# A minibinder against S-adenosylmethionine decarboxylase proenzyme

Target sequence, from Pseudomonadota: MAQTPFAPGLHLLLDLYGATHLDAVAELECVLRRAAERAGATVIASHFKHFGGGGGVTGLVLLAESHISIHTWPEIGFAAVDIFMCGAARPDLAWQEIEAALKPTRTHLSRIERGTDHLNQASHPAL

Starting minibinder, 85 residues: GVLMKQKKTFPNGFELEAKLELENGKKFVRISLFDPDGKPQWALELLKELYTEAIVDMATSELSEYVDEDKAREFLESVLKVVKQ

Folding the sequences together gives this model.
Amino acid sequence: MAQTPFAPGLHLLLDLYGATHLDAVAELECVLRRAAERAGATVIASHFKHFGGGGGVTGLVLLAESHISIHTWPEIGFAAVDIFMCGAARPDLAWQEIEAALKPTRTHLSRIERGTDHLNQASHPAL
Amino acid sequence: GVLMKQKKTFPNGFELEAKLELENGKKFVRISLFDPDGKPQWALELLKELYTEAIVDMATSELSEYVDEDKAREFLESVLKVVKQ
Repeated sequence: MAQTPFAPGLHLLLDLYGATHLDAVAELECVLRRAAERAGATVIASHFKHFGGGGGVTGLVLLAESHISIHTWPEIGFAAVDIFMCGAARPDLAWQEIEAALKPTRTHLSRIERGTDHLNQASHPAL
Repeated sequence: GVLMKQKKTFPNGFELEAKLELENGKKFVRISLFDPDGKPQWALELLKELYTEAIVDMATSELSEYVDEDKAREFLESVLKVVKQ
């Protein structure tokens, strides 16, 4: 069959409820780095910040062609995770690693393919 | 392996640490901030080539929420000089 371009990327949005380790910078960094590795991505940078005073952690793992980010609310056991990957990377494996490590009681997953129609939107008309 | 390591302890007990590490044939700069109990509160790791003045400016601004800004900048600038060797 003729090969046509596949979708440039896949975005997984994970809402993790009842999750653990949400105030632990070192654990969260370890988890996201392992998730990137399982997905077959190459890490080029990372940044993690704890807000203190019952705030959460915000973290980013920047990959050669992708990213994984997290923001946590330890007081309510909630984490928002973004996984955007393209090419041969396996974002479903990153998702599995994150769930195994953070052990949420419930996950809501949104799966969004990016660039599937390849149409450029016209500039929004001014009123 | 660790190729270089520098530390600074601030009067409020926070510790800022920089390392240059070789991993899988690539050199990474890692900057970490630990609270007085040794718990990491802030971390940044990136390929050595990406550790630039712009990164020093950004990191200084964020670290000023925890420690003295001028002292943090001095530390990060000293790391930049070593890394750019």

The site on the proenzyme comprised a strand running from Ile44 to His50, a helical surface bearing Val25, Ala26, Glu29, Arg33 and Glu37, and the loop residues Asp23, Thr42 and Val43. All complexes were predicted, and effects on binding were computed from their interfaces rather than measured.

Each step was compared with the best design so far, called the reference. The first reference was the starting design, which could not be placed reliably on the target.

## Step 1: Glu65Met

Glu65Met scored above the starting design and became the reference. The methionine, in the binder's first helix, made no persistent contact with the target, so the contacts did not explain the gain.

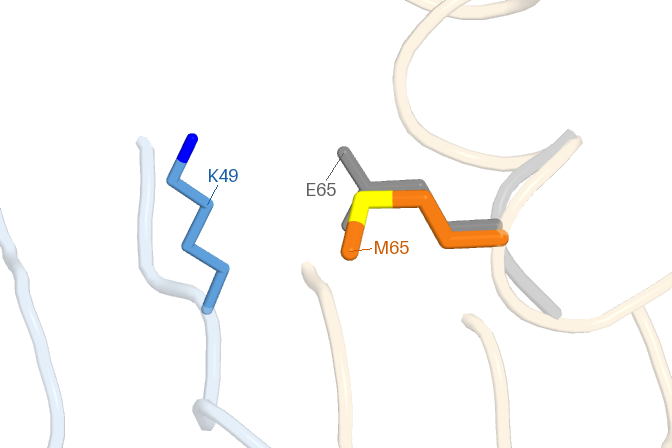
Glu65Met and target Lys49, with the old side chain gray, the new one orange and the target blue. These views use one predicted model apiece and draw its polar contacts as dashes; the description keeps to bonds found in a majority of the models.

## Step 2: Glu62Lys

Glu62Lys was predicted to diminish binding sharply and was discarded. Binder Glu62, also in the first helix, had formed a hydrogen bond to target His47 and a salt bridge with target Lys49. With lysine there, the binder no longer had a dependable pose, plausibly because an attraction had become a repulsion.

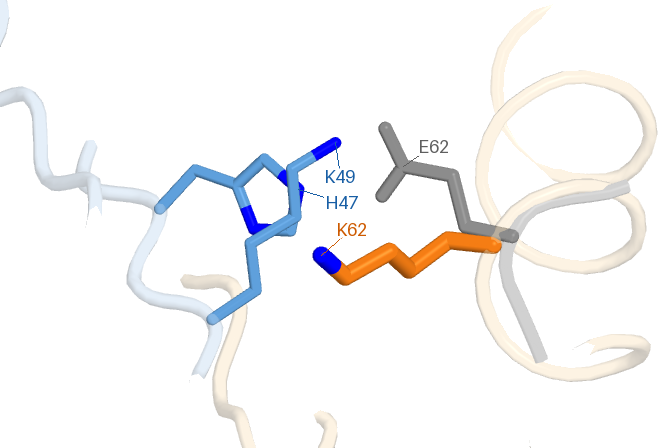
Glu62Lys laid onto the earlier design's pose, with target His47 and Lys49.

## Step 3: Glu45Ser and Glu62Asp

Together, Glu45Ser and Glu62Asp outperformed the reference in silico and were kept. In the binder's fourth strand, Glu45 had formed a salt bridge with target Arg33 but lay close to the like charge of target Glu29. Serine gave up the bridge, hydrogen-bonded to that glutamate and preserved the backbone pairing with target Ser46. Binder Asp62 retained the bridge to target Lys49 but not the bond to His47.

Elsewhere, binder Glu23, Asn24 and Phe28 gained contacts with target Arg33, Glu37 and Val43, respectively. Relief of repulsion may have helped, although neither mutation was tested alone.

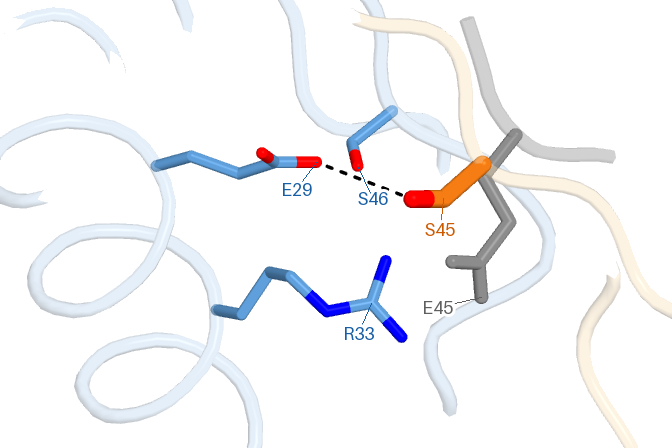
Glu45Ser with target Glu29, Arg33 and Ser46.

## Step 4: Ser45Phe

Predicted affinity was much lower with Ser45Phe, so serine stayed. The ring rested against target Arg33 and Val43, but the hydrogen bond to target Glu29 disappeared. Binder Asn24 and Phe28 also lost their contacts with target Glu37 and Val43, suggesting that bulk here displaced neighbouring groups.

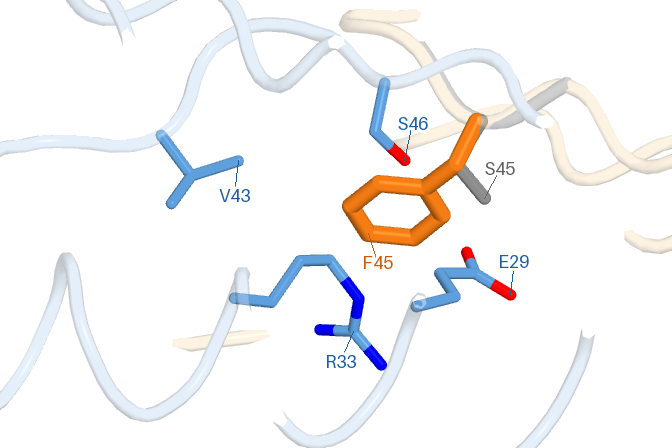
Ser45Phe with target Glu29, Arg33, Val43 and Ser46.

## Step 5: Leu44Met and Leu46Thr

Leu44Met with Leu46Thr scored below the reference and was dropped. In the binder's fourth strand, methionine lay against target His47 as leucine had, whereas threonine only grazed target Ile44 and Ala45, where leucine had packed against the alanine. Binder Trp42 and Met58 gained contacts with target His47, while binder Ala43 lost its backbone hydrogen bond to it. Either the thinner nonpolar packing or the lost bond could have contributed.

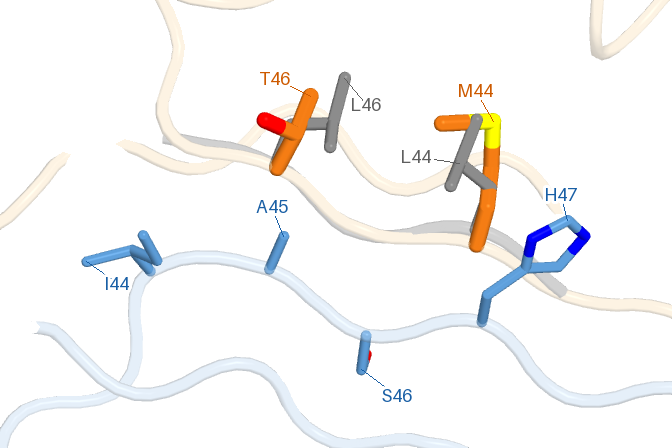
Leu44Met and Leu46Thr with target Ile44, Ala45, Ser46 and His47.

## Step 6: Ala43Ser

Ala43Ser was predicted to boost binding and was carried forward. This fourth-strand position kept its backbone hydrogen bonds to target His47 and Phe48, and the new hydroxyl reached target Glu29. The likely benefit was a donor for the carboxylate at little cost in volume.

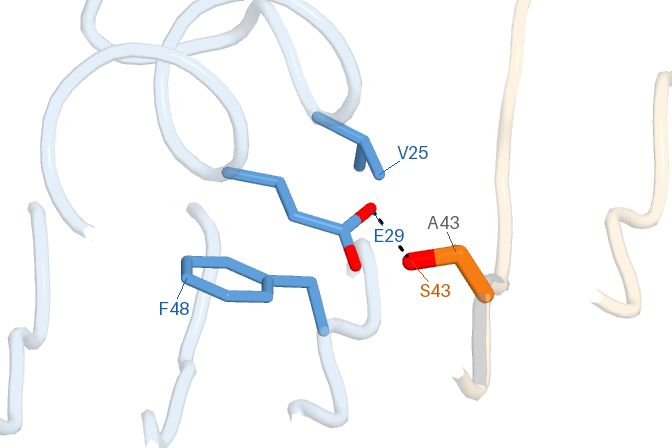
Ala43Ser with target Val25, Glu29 and Phe48.

## Step 7: Leu46Val and Met65Glu

Leu46Val and Met65Glu raised predicted affinity, and both entered the reference. Valine, a branched residue well suited to strands, maintained the packing against target Ala45. Binder position 65 returned to its original glutamate, which now formed a salt bridge with target Lys49 where methionine had found no lasting partner. The two contributions could not be separated.

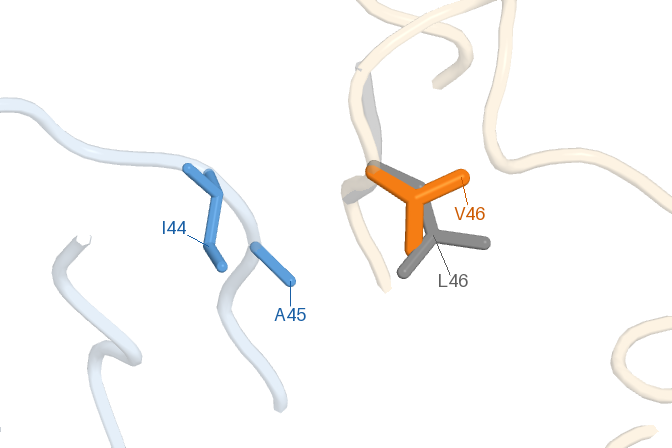
Leu46Val with target Ile44 and Ala45.

## Step 8: Phe28Arg, Gln41Leu and Leu47Asp

The combination of Phe28Arg, Gln41Leu and Leu47Asp scored far below the reference and was rejected. Phe28, in the binder's third strand, had packed against target Arg33, Val43 and Ile44. Arginine still touched the valine and hydrogen-bonded to its backbone, but brought a positive charge close to target Arg33.

Binder positions 41 and 47 kept their backbone pairing and packing with target His50 and Ile44, respectively. Repulsion between arginines and a carboxylate set against nonpolar isoleucine were both plausible costs.

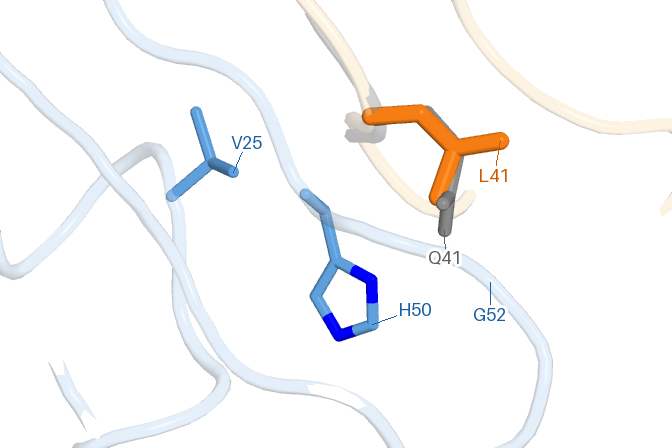
Gln41Leu with target Val25, His50 and Gly52.

## Step 9: Phe28Ile and Arg30Lys

Phe28Ile with Arg30Lys underperformed in silico, leaving the reference unchanged. Isoleucine merely brushed target Arg33 and did not reproduce the ring's broad packing. Further along the binder's third strand, Arg30 had formed a salt bridge with target Glu29 despite lying near target Arg33; lysine scarcely reached the glutamate. Binder Ser45 regained a hydrogen bond to target Glu29 that had lapsed in the reference, apparently without making up for these losses.

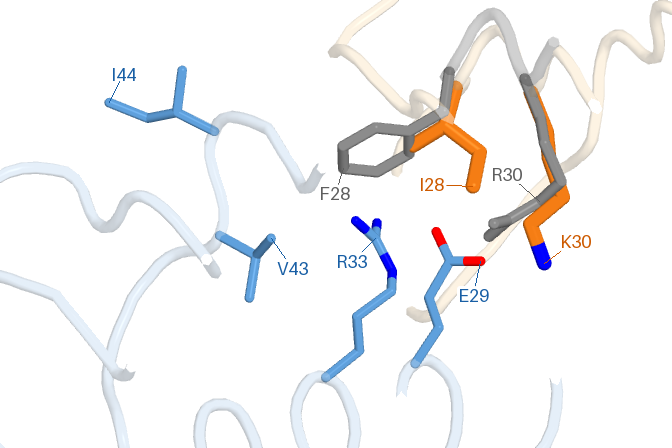
Phe28Ile and Arg30Lys with target Glu29, Arg33, Val43 and Ile44.

## Step 10: Ser43Asp

Ser43Asp lowered predicted affinity and was not kept. The backbone hydrogen bonds survived, but a negative charge replaced the hydroxyl that had bonded to target Glu29, and binder Phe28 lost its packing against target Arg33. The order of serine over both alanine and aspartate fitted a preference for a neutral donor beside the target's carboxylate.

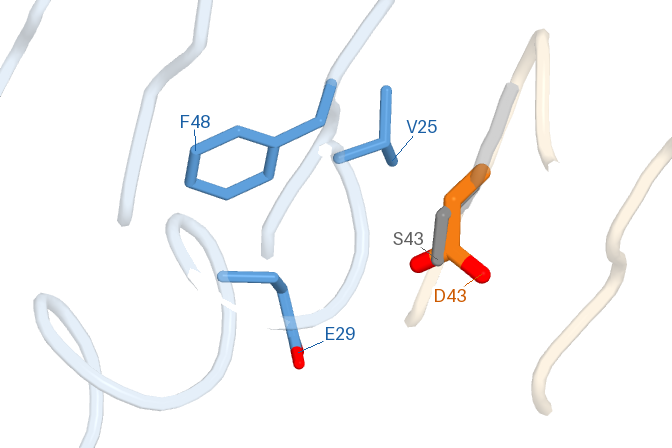
Ser43Asp with target Val25, Glu29 and Phe48.

## Step 11: Ser45Leu and Val46Lys

Ser45Leu and Val46Lys together were expected to hurt binding severely and were set aside. Leucine packed against target Arg33 and Ser46, and lysine still lay against target Ala45. However, binder Phe28, Ser43 and Asp62 lost their respective interactions with target Arg33, Glu29 and Lys49. Crowding at binder position 45 was again a reasonable reading, though the lysine may have shared the blame.

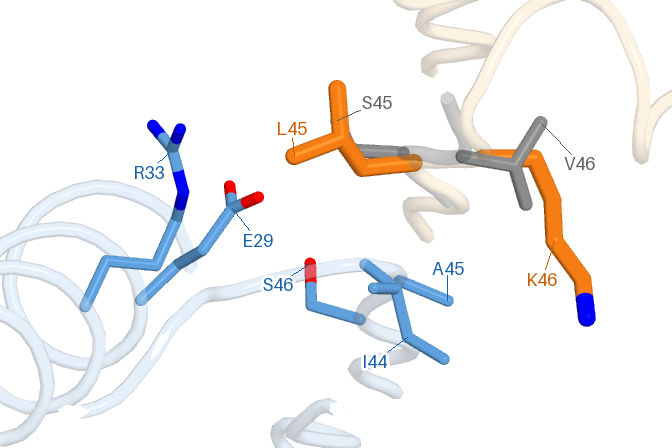
Ser45Leu and Val46Lys with target Glu29, Arg33, Ile44, Ala45 and Ser46.

## Step 12: Phe28Gln and Arg30Tyr

With Phe28Gln and Arg30Tyr, predicted affinity fell steeply, and the reference stood. Both new side chains hydrogen-bonded to target Arg33, against which the tyrosine also packed. The glutamine bonded to the backbone of target Val43, and binder Ser45 added bonds to target Ser46. These gains seemed a poor exchange for the phenylalanine's nonpolar packing and the salt bridges from binder Arg30 and Asp62 to target Glu29 and Lys49.

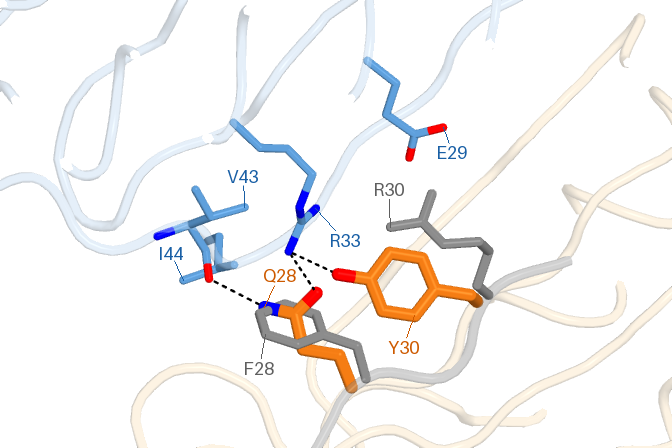
Phe28Gln and Arg30Tyr with target Glu29, Arg33, Val43 and Ile44.

## Step 13: Val2Ile and Arg30Lys

Val2Ile with Arg30Lys scored about level with the reference and was not adopted. Position 2, in the binder's first strand, had no regular target contact in either form. Lysine lost the bridge to target Glu29 and remained near target Arg33, while binder Lys26 gained packing against target Thr42. The bridge thus appeared dispensable, which suggested, without proving, that losing the phenylalanine had been the main cost in step 9.

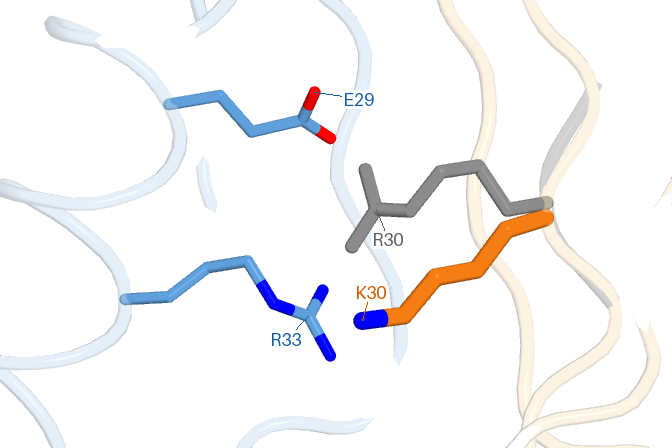
Arg30Lys with target Glu29 and Arg33.

## Step 14: Glu23Met

Glu23Met was predicted to diminish binding, so glutamate remained. From the binder's second strand it had formed a salt bridge with target Arg33, which methionine could only lie against. The bridge between binder Asp62 and target Lys49 also disappeared. Charge pairing seemed to serve this position better than nonpolar contact.

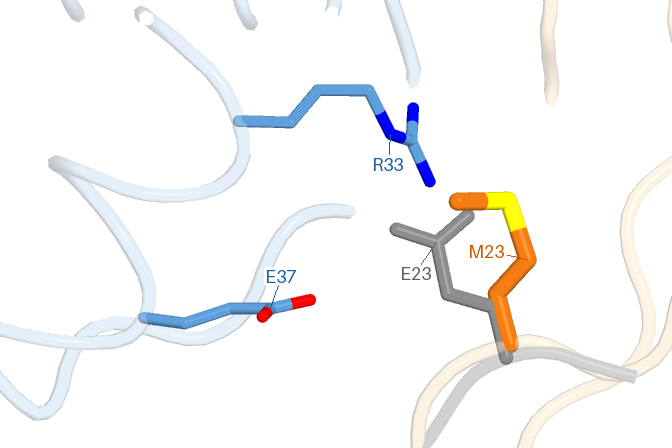
Glu23Met with target Arg33 and Glu37.

## Step 15: Gln41Asp and Ser45Gln

Gln41Asp with Ser45Gln underperformed by a wide margin in silico and was discarded. Both positions kept their backbone pairing, with target His50 and Ser46 respectively, and aspartate still packed against the histidine. Binder Phe28 lost its contact with target Arg33, perhaps another effect of a larger residue at binder position 45. The contacts did not account for the size of the drop.

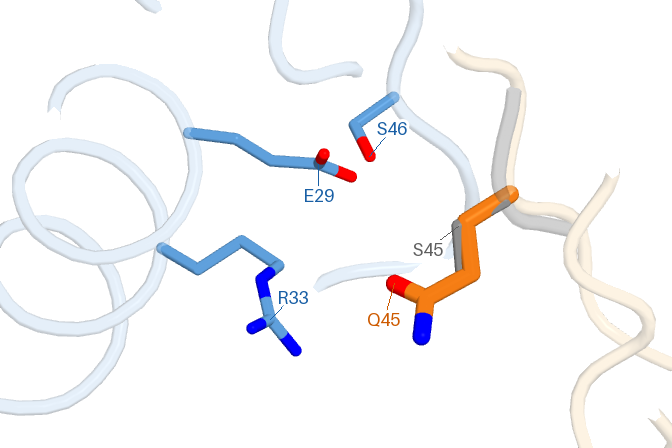
Ser45Gln with target Glu29, Arg33 and Ser46.

## Step 16: Phe14Trp, Pro40Val and Val82Ala

Phe14Trp, Pro40Val and Val82Ala together scored above the reference and were retained. In a binder loop, Pro40 had touched target Val25, and valine extended this nonpolar contact to target Ala26. Binder Gln41 gained a hydrogen bond to target His50, while binder Asp62 lost its bridge to target Lys49. Positions 14 and 82, in the binder's second strand and second helix, made no sustained target contact before or after, although effects through the fold could not be excluded.

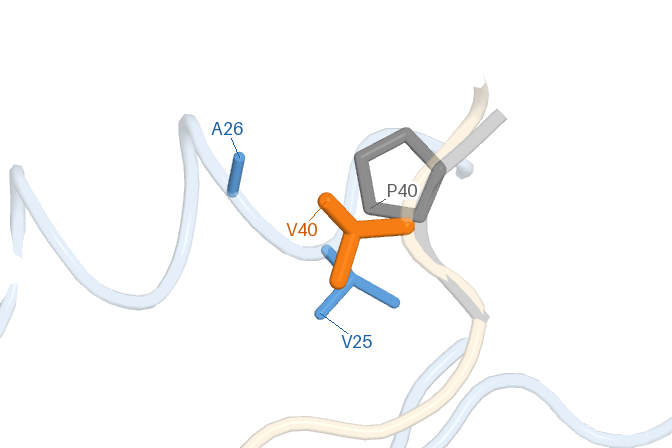
Pro40Val with target Val25 and Ala26.

## The final design

The design from step 16 was the best overall. It scored far above the start, with a confidently predicted interface, and carried Phe14Trp, Pro40Val, Ala43Ser, Glu45Ser, Leu46Val, Glu62Asp and Val82Ala.

Final sequence: GVLMKQKKTFPNGWELEAKLELENGKKFVRISLFDPDGKVQWSLSVLKELYTEAIVDMATSDLSEYVDEDKAREFLESVLKAVKQ

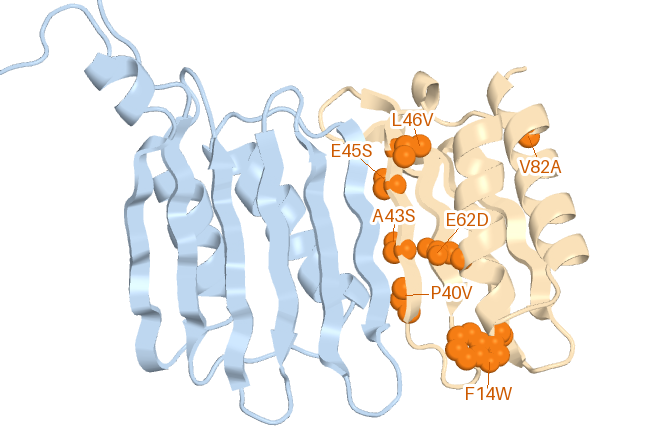
The final complex, with the target pale blue, the binder pale orange and side chains that differ from the start as orange spheres.

## What the target wanted from a binder

The predictions favored a strand paired with the target's own, with binder Gln41, Ser43, Ser45 and Leu47 bonded backbone to backbone with target His50, Phe48, Ser46 and Ile44. Nonpolar binder side chains accompanied this pairing: Val40 on target Val25 and Ala26, Trp42 and Leu44 on target His47, Val46 on target Ala45, and Leu47 on target Ile44.

Facing the target's Glu29 and Arg33, small neutral hydroxyls were favored at binder positions 43 and 45, whose serines finally bonded to those two residues respectively. The predictions also favored an aromatic ring at binder position 28, across target Arg33, Val43 and Ile44, and an acid at binder position 23, opposite that arginine. The salt bridges from binder Arg30 and Asp62 appeared less essential.

The clearest things to avoid in the binder were bulk at position 45, negative charge at 43, loss of the acid at 23 and positive charge at 62. Polar replacements at 28 and 46 and an acid at 47 were also disfavored, though tested only alongside other mutations.